# Shaping an antibody against a Streptomyces DUF6303 protein

The target is a DUF6303 family protein from Streptomyces, or possibly one domain of it. Its site spans strands and loops, mixing hydrophobic side chains with acidic ones.

Target sequence: MSRLEGPREFVAQLSVWEGCWRLYVVVLGSAERWPEFSFGRGLVVPSVQERSRALDRLGYVLADGARWEWSEDSEIPDDPGSPVLLIGSVRVCSRTEAAL

Starting antibody Fv: VH: QVQLVQSGAEVKKPGASVKVSCKASGYTSGFYIIHWVRQAPGQGLEWMGTILRSFGYTNYAQKFQGRVSMTRDTSTSTVYMELSSLRYEDTAVYYCARNGPRFFPPSPHSSQFRLDYWGQGTLVTVSS VL: QSVLTQPASVSGSPGQSITISCTGTSSDVGKFRFVSWYQQHPGKAPKLMIYEVTKRASGVSSRFSGSKSGNTASLTISGLQAEDEADYYCFSVAGNYGEVFGGGTKLTVL

The two are predicted to dock like this:
Amino acid sequence: MSRLEGPREFVAQLSVWEGCWRLYVVVLGSAERWPEFSFGRGLVVPSVQERSRALDRLGYVLADGARWEWSEDSEIPDDPGSPVLLIGSVRVCSRTEAAL
Amino acid sequence: QVQLVQSGAEVKKPGASVKVSCKASGYTSGFYIIHWVRQAPGQGLEWMGTILRSFGYTNYAQKFQGRVSMTRDTSTSTVYMELSSLRYEDTAVYYCARNGPRFFPPSPHSSQFRLDYWGQGTLVTVSS
Amino acid sequence: QSVLTQPASVSGSPGQSITISCTGTSSDVGKFRFVSWYQQHPGKAPKLMIYEVTKRASGVSSRFSGSKSGNTASLTISGLQAEDEADYYCFSVAGNYGEVFGGGTKLTVL
């Protein structure tokens, strides 16, 4: 466990930006650009299957037992009058490590 | 204006644990990266790790791996840093800090490298 | 081994310009544009001055500027004033060490 602590887990997040749902994998500690997939224009929430296919294209799968969780954010940071922004989040791991 | 309010000063014995809280004032429902940074008396700033507040995903400095735990309470918008097996060398002011803007596509990863808002600091003294 | 090297101290007179350096490697400071700078007065929390090498944080005087050349980022303070006397820290990704602060620079205004 200590050298590479089993499959490394990450968080994928899903939110609307510029009229499109965007999915990116949060890689804390990396200065490299995080993996990102953009869904087509439209505000309909991507289905769980569509999200899984997008993650697969990025090289990720859901972590064991993980489920999508939804939370609210402010579209304008720290403003209680702001329109609400919905953020989906899920634990993921790289497909290579998950196959082990 | 965003203000991070930390729990009060603590005195601990070697071998004990300390848990410091950090709560943002005002409306703070959002995806923020919270850093913990400490400063021993007369010394520089030392980065300890991060937590993604909305989901509890953490990244710790190697030096503290195994002794530090960062957690969150979603119901109170509070994050915690717990440091165990305290030593005299752990005597320091412990700060929480947060990025200012929410994650910005196309470059959300840049938020990791700016600490816009700081708590007032929590003095932790480890003594016999 | 400190991976971000700053001079221990720098001094200047009111009205002058001074520069504080922060040296990393070609794999961090040289590669990425994510250096930030913090000012800390005694007994107070640090304050963000510059982020992404060159961008000033909200409310920060235009007397503060940032730059980078090779593996070295620099904070320049022009028109030096007494209240600029403080400790200054750079912060960046640092090779295999993750995120780190430089060792800090004490600026004295004479």
């Amino acid at each position: 466990m200590s050298r590479l602590e089993g499959p490394r887990e990450f968080v994928a997040q899903l939110s609307v930006w510029e009229g499109c749902w965007r999915l990116y994998v949060v890689v804390l500690g990396s200065a490299e650009r995080w993996p990102e997939f953009s869904f087509g224009r439209g505000l309909v929430v991507p289905s769980v299957q569509e999200r899984s296919r997008a993650l697969d294209r990025l090289g990720y799968v859901l972590a064991d037992g993980a489920r999508w969780e939804w939370s609210e954010d402010s579209e304008i940071p720290d403003d209680p009058g702001s329109p609400v922004l919905l953020i989906g989040s899920v634990r993921v791991c790289s497909r290579t490590e998950a196959a082990l | 204006q965003v203000q991070l309010v930390q729990s009060g000063a603590e005195v601990k014995k070697p071998g004990a644990s300390v848990k410091v809280s950090c709560k943002a004032s005002g409306y703070t429902s959002g995806f923020y990266i919270i850093h913990w940074v400490r400063q021993a008396p007369g010394q520089g700033l030392e980065w300890m790790g991060t937590i993604l507040r909305s989901f509890g995903y953490t990244n710790y400095a190697q030096k503290f791996q195994g002794r530090v735990s960062m957690t969150r309470d979603t119901s109170t918008s509070t994050v915690y840093m717990e440091l165990s097996s305290l030593r005299y060398e752990d005597t320091a002011v412990y700060y929480c800090a947060r990025n200012g803007p929410r994650f910005f596509p196309p470059s959300p990863h840049s938020s990791q490298f700016r600490l816009d808002y700081w708590g007032q600091g929590t003095l932790v003294t480890v003594s016999s | 081994q400190s991976v971000l090297t700053q001079p221990a101290s720098v001094s200047g007179s009111p009205g002058q310009s001074i520069t504080i350096s922060c040296t990393g490697t070609s794999s961090d400071v040289g590669k990425f544009r994510f250096v930030s700078w913090y000012q800390q007065h005694p007994g107070k929390a640090p304050k963000l001055m510059i982020y992404e090498v060159t961008k000033r944080a909200s409310g920060v005087s235009s007397r503060f500027s940032g730059s980078k050349s090779g593996n070295t980022a620099s904070l320049t303070i022009s028109g030096l004033q007494a209240e600029d006397e403080a400790d200054y820290y750079c912060f960046s990704v640092a090779g295999n060490y993750g995120e780190v602060f430089g060792g800090g620079t004490k600026l004295t205004v004479l």

Numbering is sequential along each chain. Antibody residues are marked VH or VL, and unmarked residues belong to the target. All structures and binding outcomes here are computed predictions, with no assay behind them. Each round modifies the reference, the best design so far.

## Round 1: VH F55Y and S107G

Is this pair predicted to improve on the starting design?

Prediction: No, it is a step backward. In CDR-H2, the VH Y55 hydroxyl adds hydrogen bonds to target E69 and S89, but packing against V90 disappears. VH G107 gives up only a glancing contact, though glycine may loosen CDR-H3.

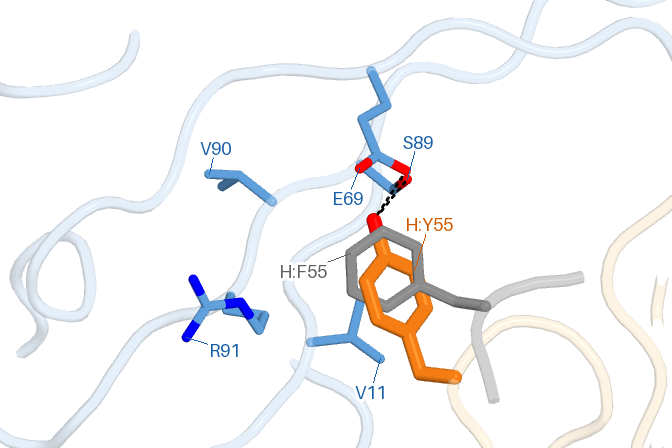
VH F55Y beside target V11, E69, S89 and V90, with the old side chain gray, the new orange and the target blue. These views use one predicted model apiece and draw its polar contacts as dashes; the text goes by what most predictions agree on, which may be fewer bonds.

## Round 2: VH F31H, F55M and P105G; VL G30R

Does this variant gain or lose affinity?

Prediction: It gains modelled affinity and becomes the reference. In CDR-H1, VH H31 trades packing on target Q13 for contact with I87 and hydrogen bonds to S71 and D73, which a phenylalanine ring cannot make. VH M55 keeps most of the old packing. VH G105 leaves W17 and bonds through its backbone to S15 and Y24, while VL R30 merely grazes E32. The added hydrogen bonds may explain the gain.

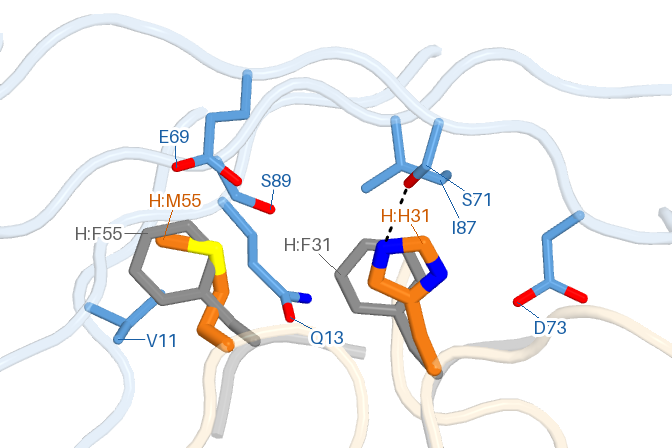
VH F31H and F55M with target V11, E69, S71 and D73.

## Round 3: VH Y57W and H109Y

Should you prioritize these larger aromatics?

Prediction: No, expected binding falls sharply. VH Y57 bonds to the backbone of target V26 and L28. Tryptophan still packs nearby but loses both bonds, plausibly for want of the hydroxyl. VH Y109 keeps histidine's partners, target R33 and W34.

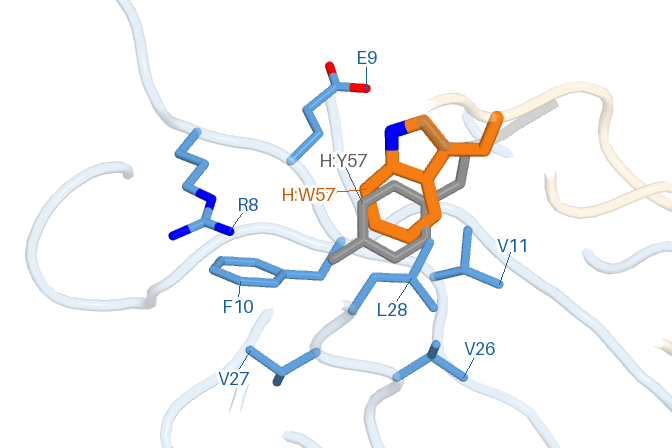
VH Y57W with target F10, V11, V26 and L28.

## Round 4: VH Y57G, N59K, P106I and H109V

How does this combination look for binding?

Prediction: Very poor, with much weaker computed binding. VH G57 abandons tyrosine's packing and bonds, and VH I106 scarcely reaches target W17, where proline sits. VH K59 adds contact with G29, and VH V109 exchanges target R33 for A31. The pose shifts, perhaps because anchoring contacts are gone.

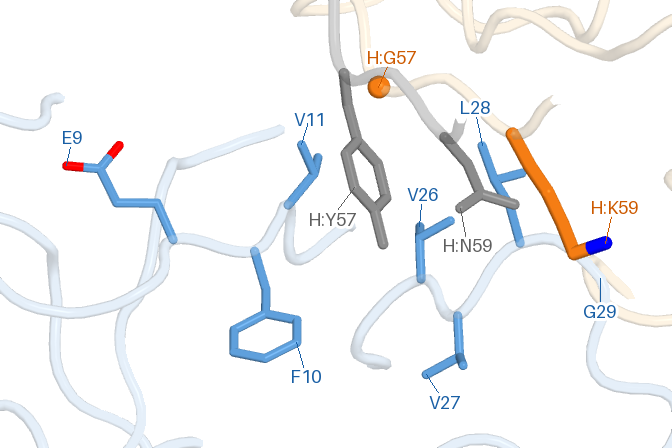
VH Y57G and N59K with target V26, L28 and G29.

## Round 5: VH G30I and H109Q

Is this pair expected to beat the reference?

Prediction: Yes, and it becomes the new reference. VH Q109 gives up packing on target R33, keeps W34 and bonds to the backbone of S30 and E32, suggesting that an amide suits this loop. VH I30 only brushes S71. Elsewhere, VH R102 gains a salt bridge with D73, which may also help.

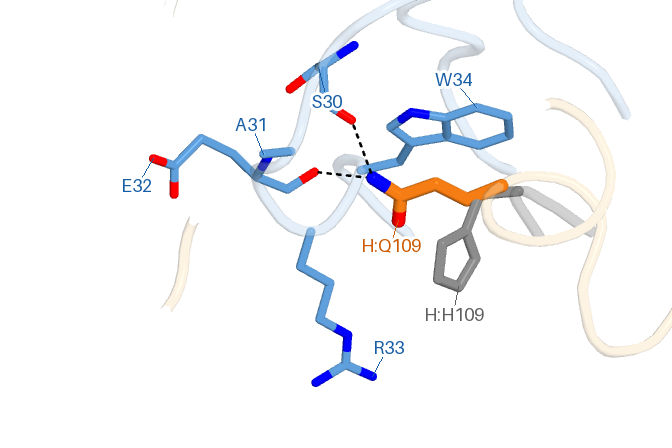
VH H109Q with target S30, E32 and W34.

## Round 6: VH F103A, P108M and Q109E; VL V93I

Does affinity rise or fall here?

Prediction: Modelled affinity falls. VH A103 loses the ring's hydrophobic contacts with target V26, L28 and W34, and VH M108 leaves Y24 and W34. VH E109, lacking an amide donor, loses glutamine's backbone bonds. VL I93 only skims A31.

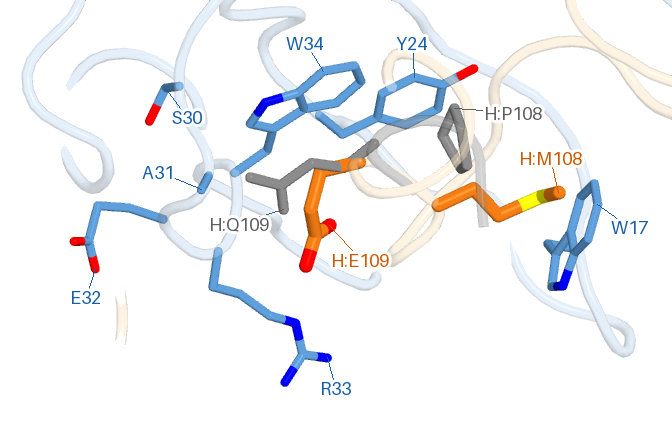
VH Q109E and P108M with target Y24, E32 and W34.

## Round 7: VH I30V; VL V93I

Does this pair deserve priority?

Prediction: Not particularly, as expected binding is about unchanged. VH V30 gives up a marginal contact with target S71. VL I93 extends its packing from A31 to G29 and S30 while VH F113 loses G29, possibly an even trade. The reference stays.

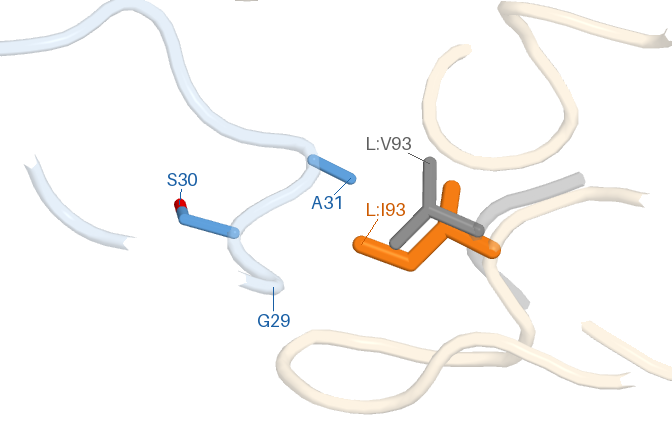
VL V93I with target G29, S30 and A31.

## Round 8: VH H31F, M55G and Q109H; VL E99V

What is the outlook for these replacements?

Prediction: Poor, with weaker computed binding. Restoring VH F31 and H109 leaves packing where there were hydrogen bonds. VH G55 has no side chain to cover target V11, E69, S89 and V90. VL V99 loses only a faint touch on G29.

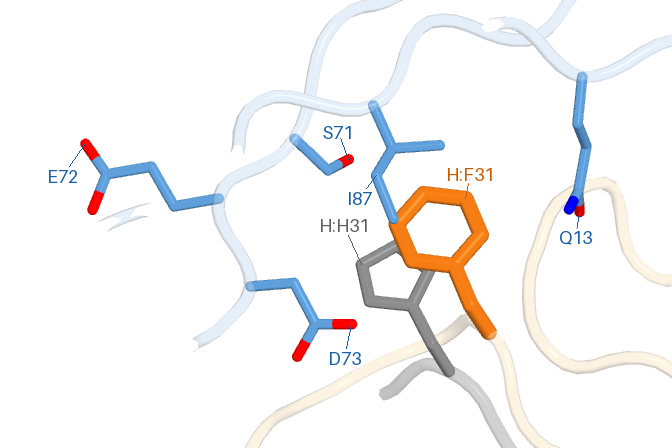
VH H31F with target Q13, S71, D73 and I87.

## Round 9: VH R102S, P106K, P108A and F113L

Is this CDR-H3 variant predicted to be an improvement?

Prediction: No, it is a large step backward. VH S102 loses arginine's salt bridge to target D73 and its bonds to the S74 and E75 backbone. VH K106 hardly meets W17, VH A108 loses Y24, and VH L113 loses G29. The pose shifts, plausibly because so much of the loop lets go.

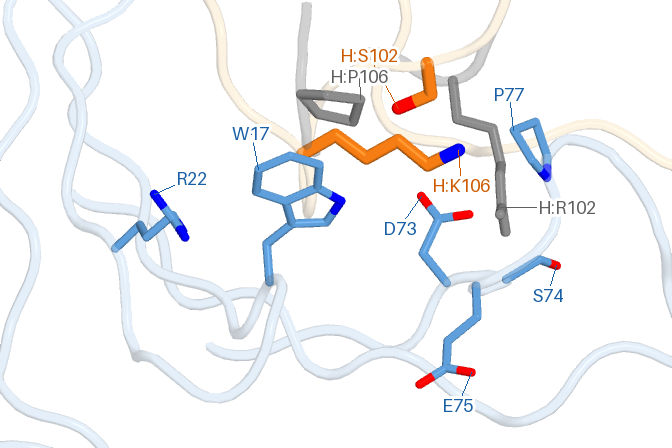
VH R102S and P106K with target W17, D73 and E75.

## Round 10: VH S29D and R102S

Does this pair gain or lose affinity?

Prediction: It loses modelled affinity. VH D29 replaces a hydrogen bond to target D73 with a nearby negative charge, while VH S102 removes the countering positive one. Both probably suit this acidic spot poorly.

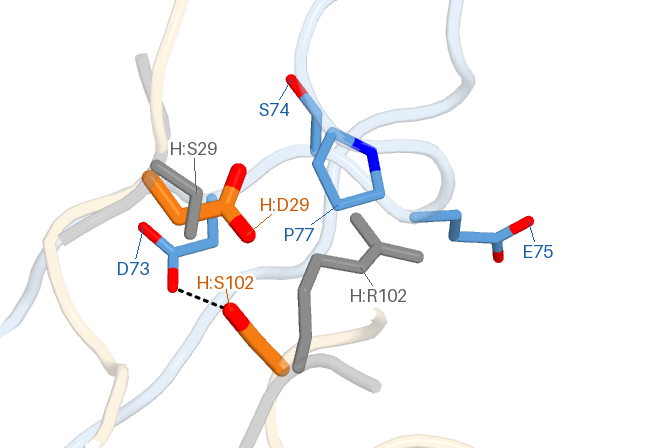
VH R102S and S29D with target D73, S74 and E75.

## Round 11: VH G26E, I30V and R102S; VL K31Q

Should this variant be among those you make first?

Prediction: No, expected binding drops. VH S102 loses the salt bridge to target D73, and VL Q31 loses the one to E32. VH E26 finds no lasting partner, and a backbone bond from VH V30 to D73 apparently cannot compensate.

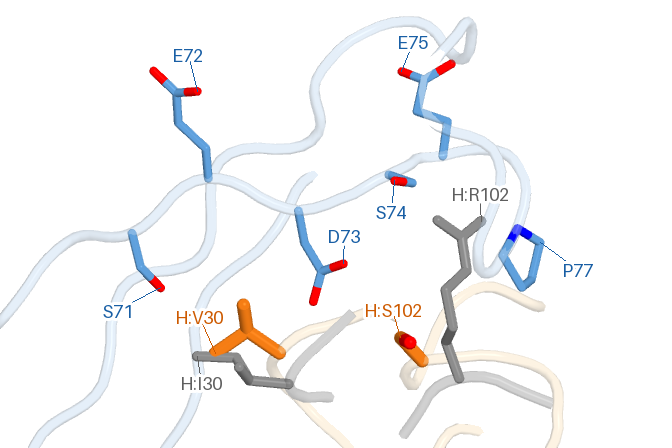
VH R102S and I30V with target S71, D73 and P77.

## Round 12: VH L52N; VL R33K

How does this pair look for binding?

Prediction: Poor, as computed binding deteriorates. VL K33 retains the charge but only packs against target A31, whose backbone arginine hydrogen-bonds. VH position 52 makes little contact either way, so bonds lost elsewhere, including VH H31 to D73, may matter.

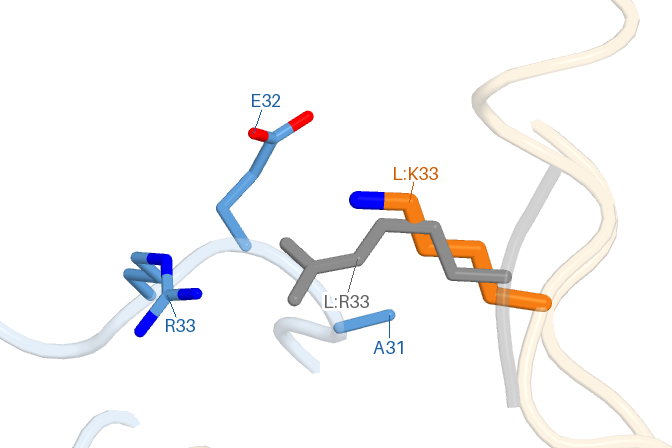
VL R33K with target A31, E32 and R33.

## Round 13: VH Y27S, Y57N, R102Y and P108Q

Is this set predicted to improve on the reference?

Prediction: No, it falls behind. VH S27 gains a bond to target D78, but VH N57 trades tyrosine's broad contacts for a bond to the E9 backbone. VH Y102 still reaches S74 and P77 but cannot form the salt bridge. VH Q108 largely withdraws from Y24 and W34.

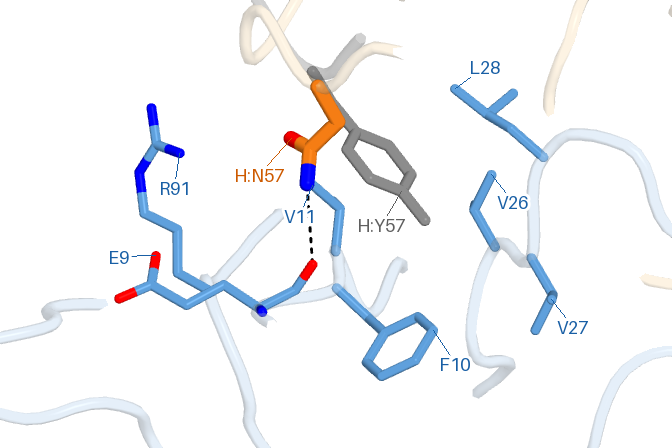
VH Y57N with target E9, F10, V26 and L28.

## Round 14: VH H31S and M55R

Which way does affinity move?

Prediction: Modelled affinity falls steeply. VH S31 still bonds to target D73 but loses S71 and I87. VH R55 gains hydrogen bonds and a salt bridge to E69, yet VH R102 loses its own bridge and VH F103 loses Q13 and V26. The local gains may come at the expense of the CDR-H3 fit.

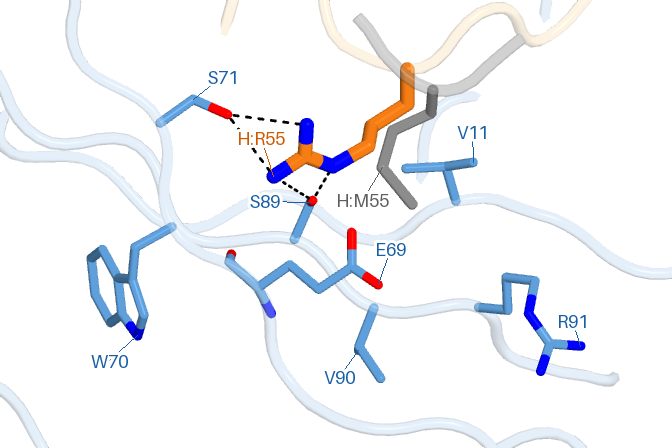
VH M55R with target V11, E69, S71 and S89.

## Round 15: VH I30R, R102N and P106V; VL K31R

Should you prioritize this combination?

Prediction: No, expected binding is far weaker. VH N102 loses the bridge to target D73, and VL R31, though still positive, loses the one to E32. VH V106 makes scant contact with W17, and VH R30 remains peripheral.

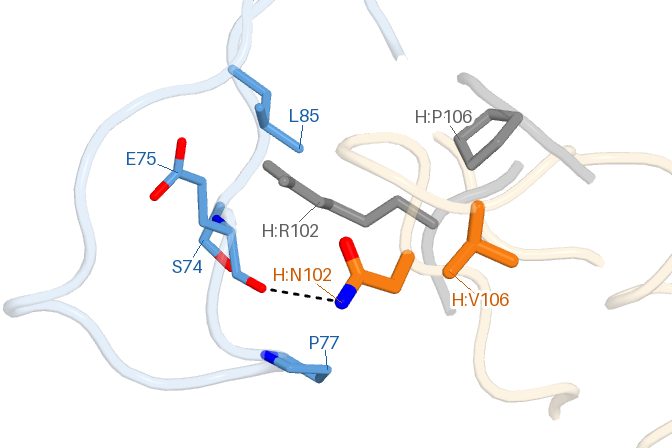
VH R102N and P106V with target S74, E75, P77 and L85, the old binder overlaid on the new pose.

## Round 16: VH F104Y and P106R

How does binding fare with this pair?

Prediction: Very poorly, with a large computed decline. VH Y104 keeps target I87 but loses D73 and L85, perhaps because its hydroxyl fits badly. VH R106 only grazes W17 and lacks the ring that may hold CDR-H3 in shape.

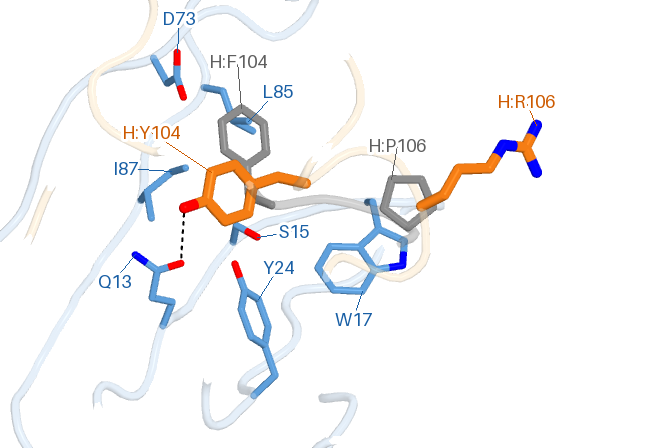
VH F104Y and P106R with target W17, D73, L85 and I87.

## What this target wants

The best design comes from round 5 and is predicted to bind far better than the start. It carries VH G30I, F31H, F55M, P105G and H109Q, plus VL G30R.

Final sequence: VH: QVQLVQSGAEVKKPGASVKVSCKASGYTSIHYIIHWVRQAPGQGLEWMGTILRSMGYTNYAQKFQGRVSMTRDTSTSTVYMELSSLRYEDTAVYYCARNGPRFFGPSPQSSQFRLDYWGQGTLVTVSS VL: QSVLTQPASVSGSPGQSITISCTGTSSDVRKFRFVSWYQQHPGKAPKLMIYEVTKRASGVSSRFSGSKSGNTASLTISGLQAEDEADYYCFSVAGNYGEVFGGGTKLTVL

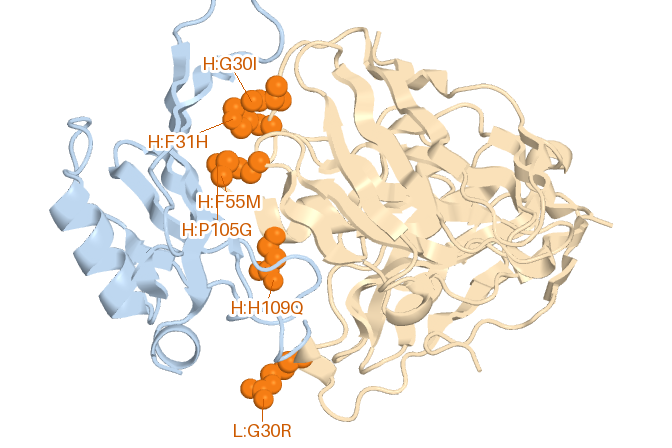
The final complex, with the target pale blue, the binder pale orange and side chains that differ from the start as orange spheres.

Because replacements always come in groups, preferences at single positions are inferences. Around target D73, the predictions favor a positive VH R102 and hydrogen-bonding VH S29 and H31. Along the loop from G29 to E32, they favor backbone partners VH Q109 and VL R33, with VL K31 supplying a salt bridge.

On the hydrophobic surfaces, they favor VH Y57 for its ring and hydroxyl, the flexible, nonpolar VH M55, and the aromatic VH F103 and F104. Prolines at VH 106 and 108 suit target W17, Y24 and W34, and every variant replacing VH P106 fares far worse.

Swaps between valine and isoleucine appear tolerated at VH 30 and VL 93. The predictions argue against putting an acid beside D73, removing VH R102 or Y57, replacing those prolines, or adding polar contacts at the cost of the surrounding fit.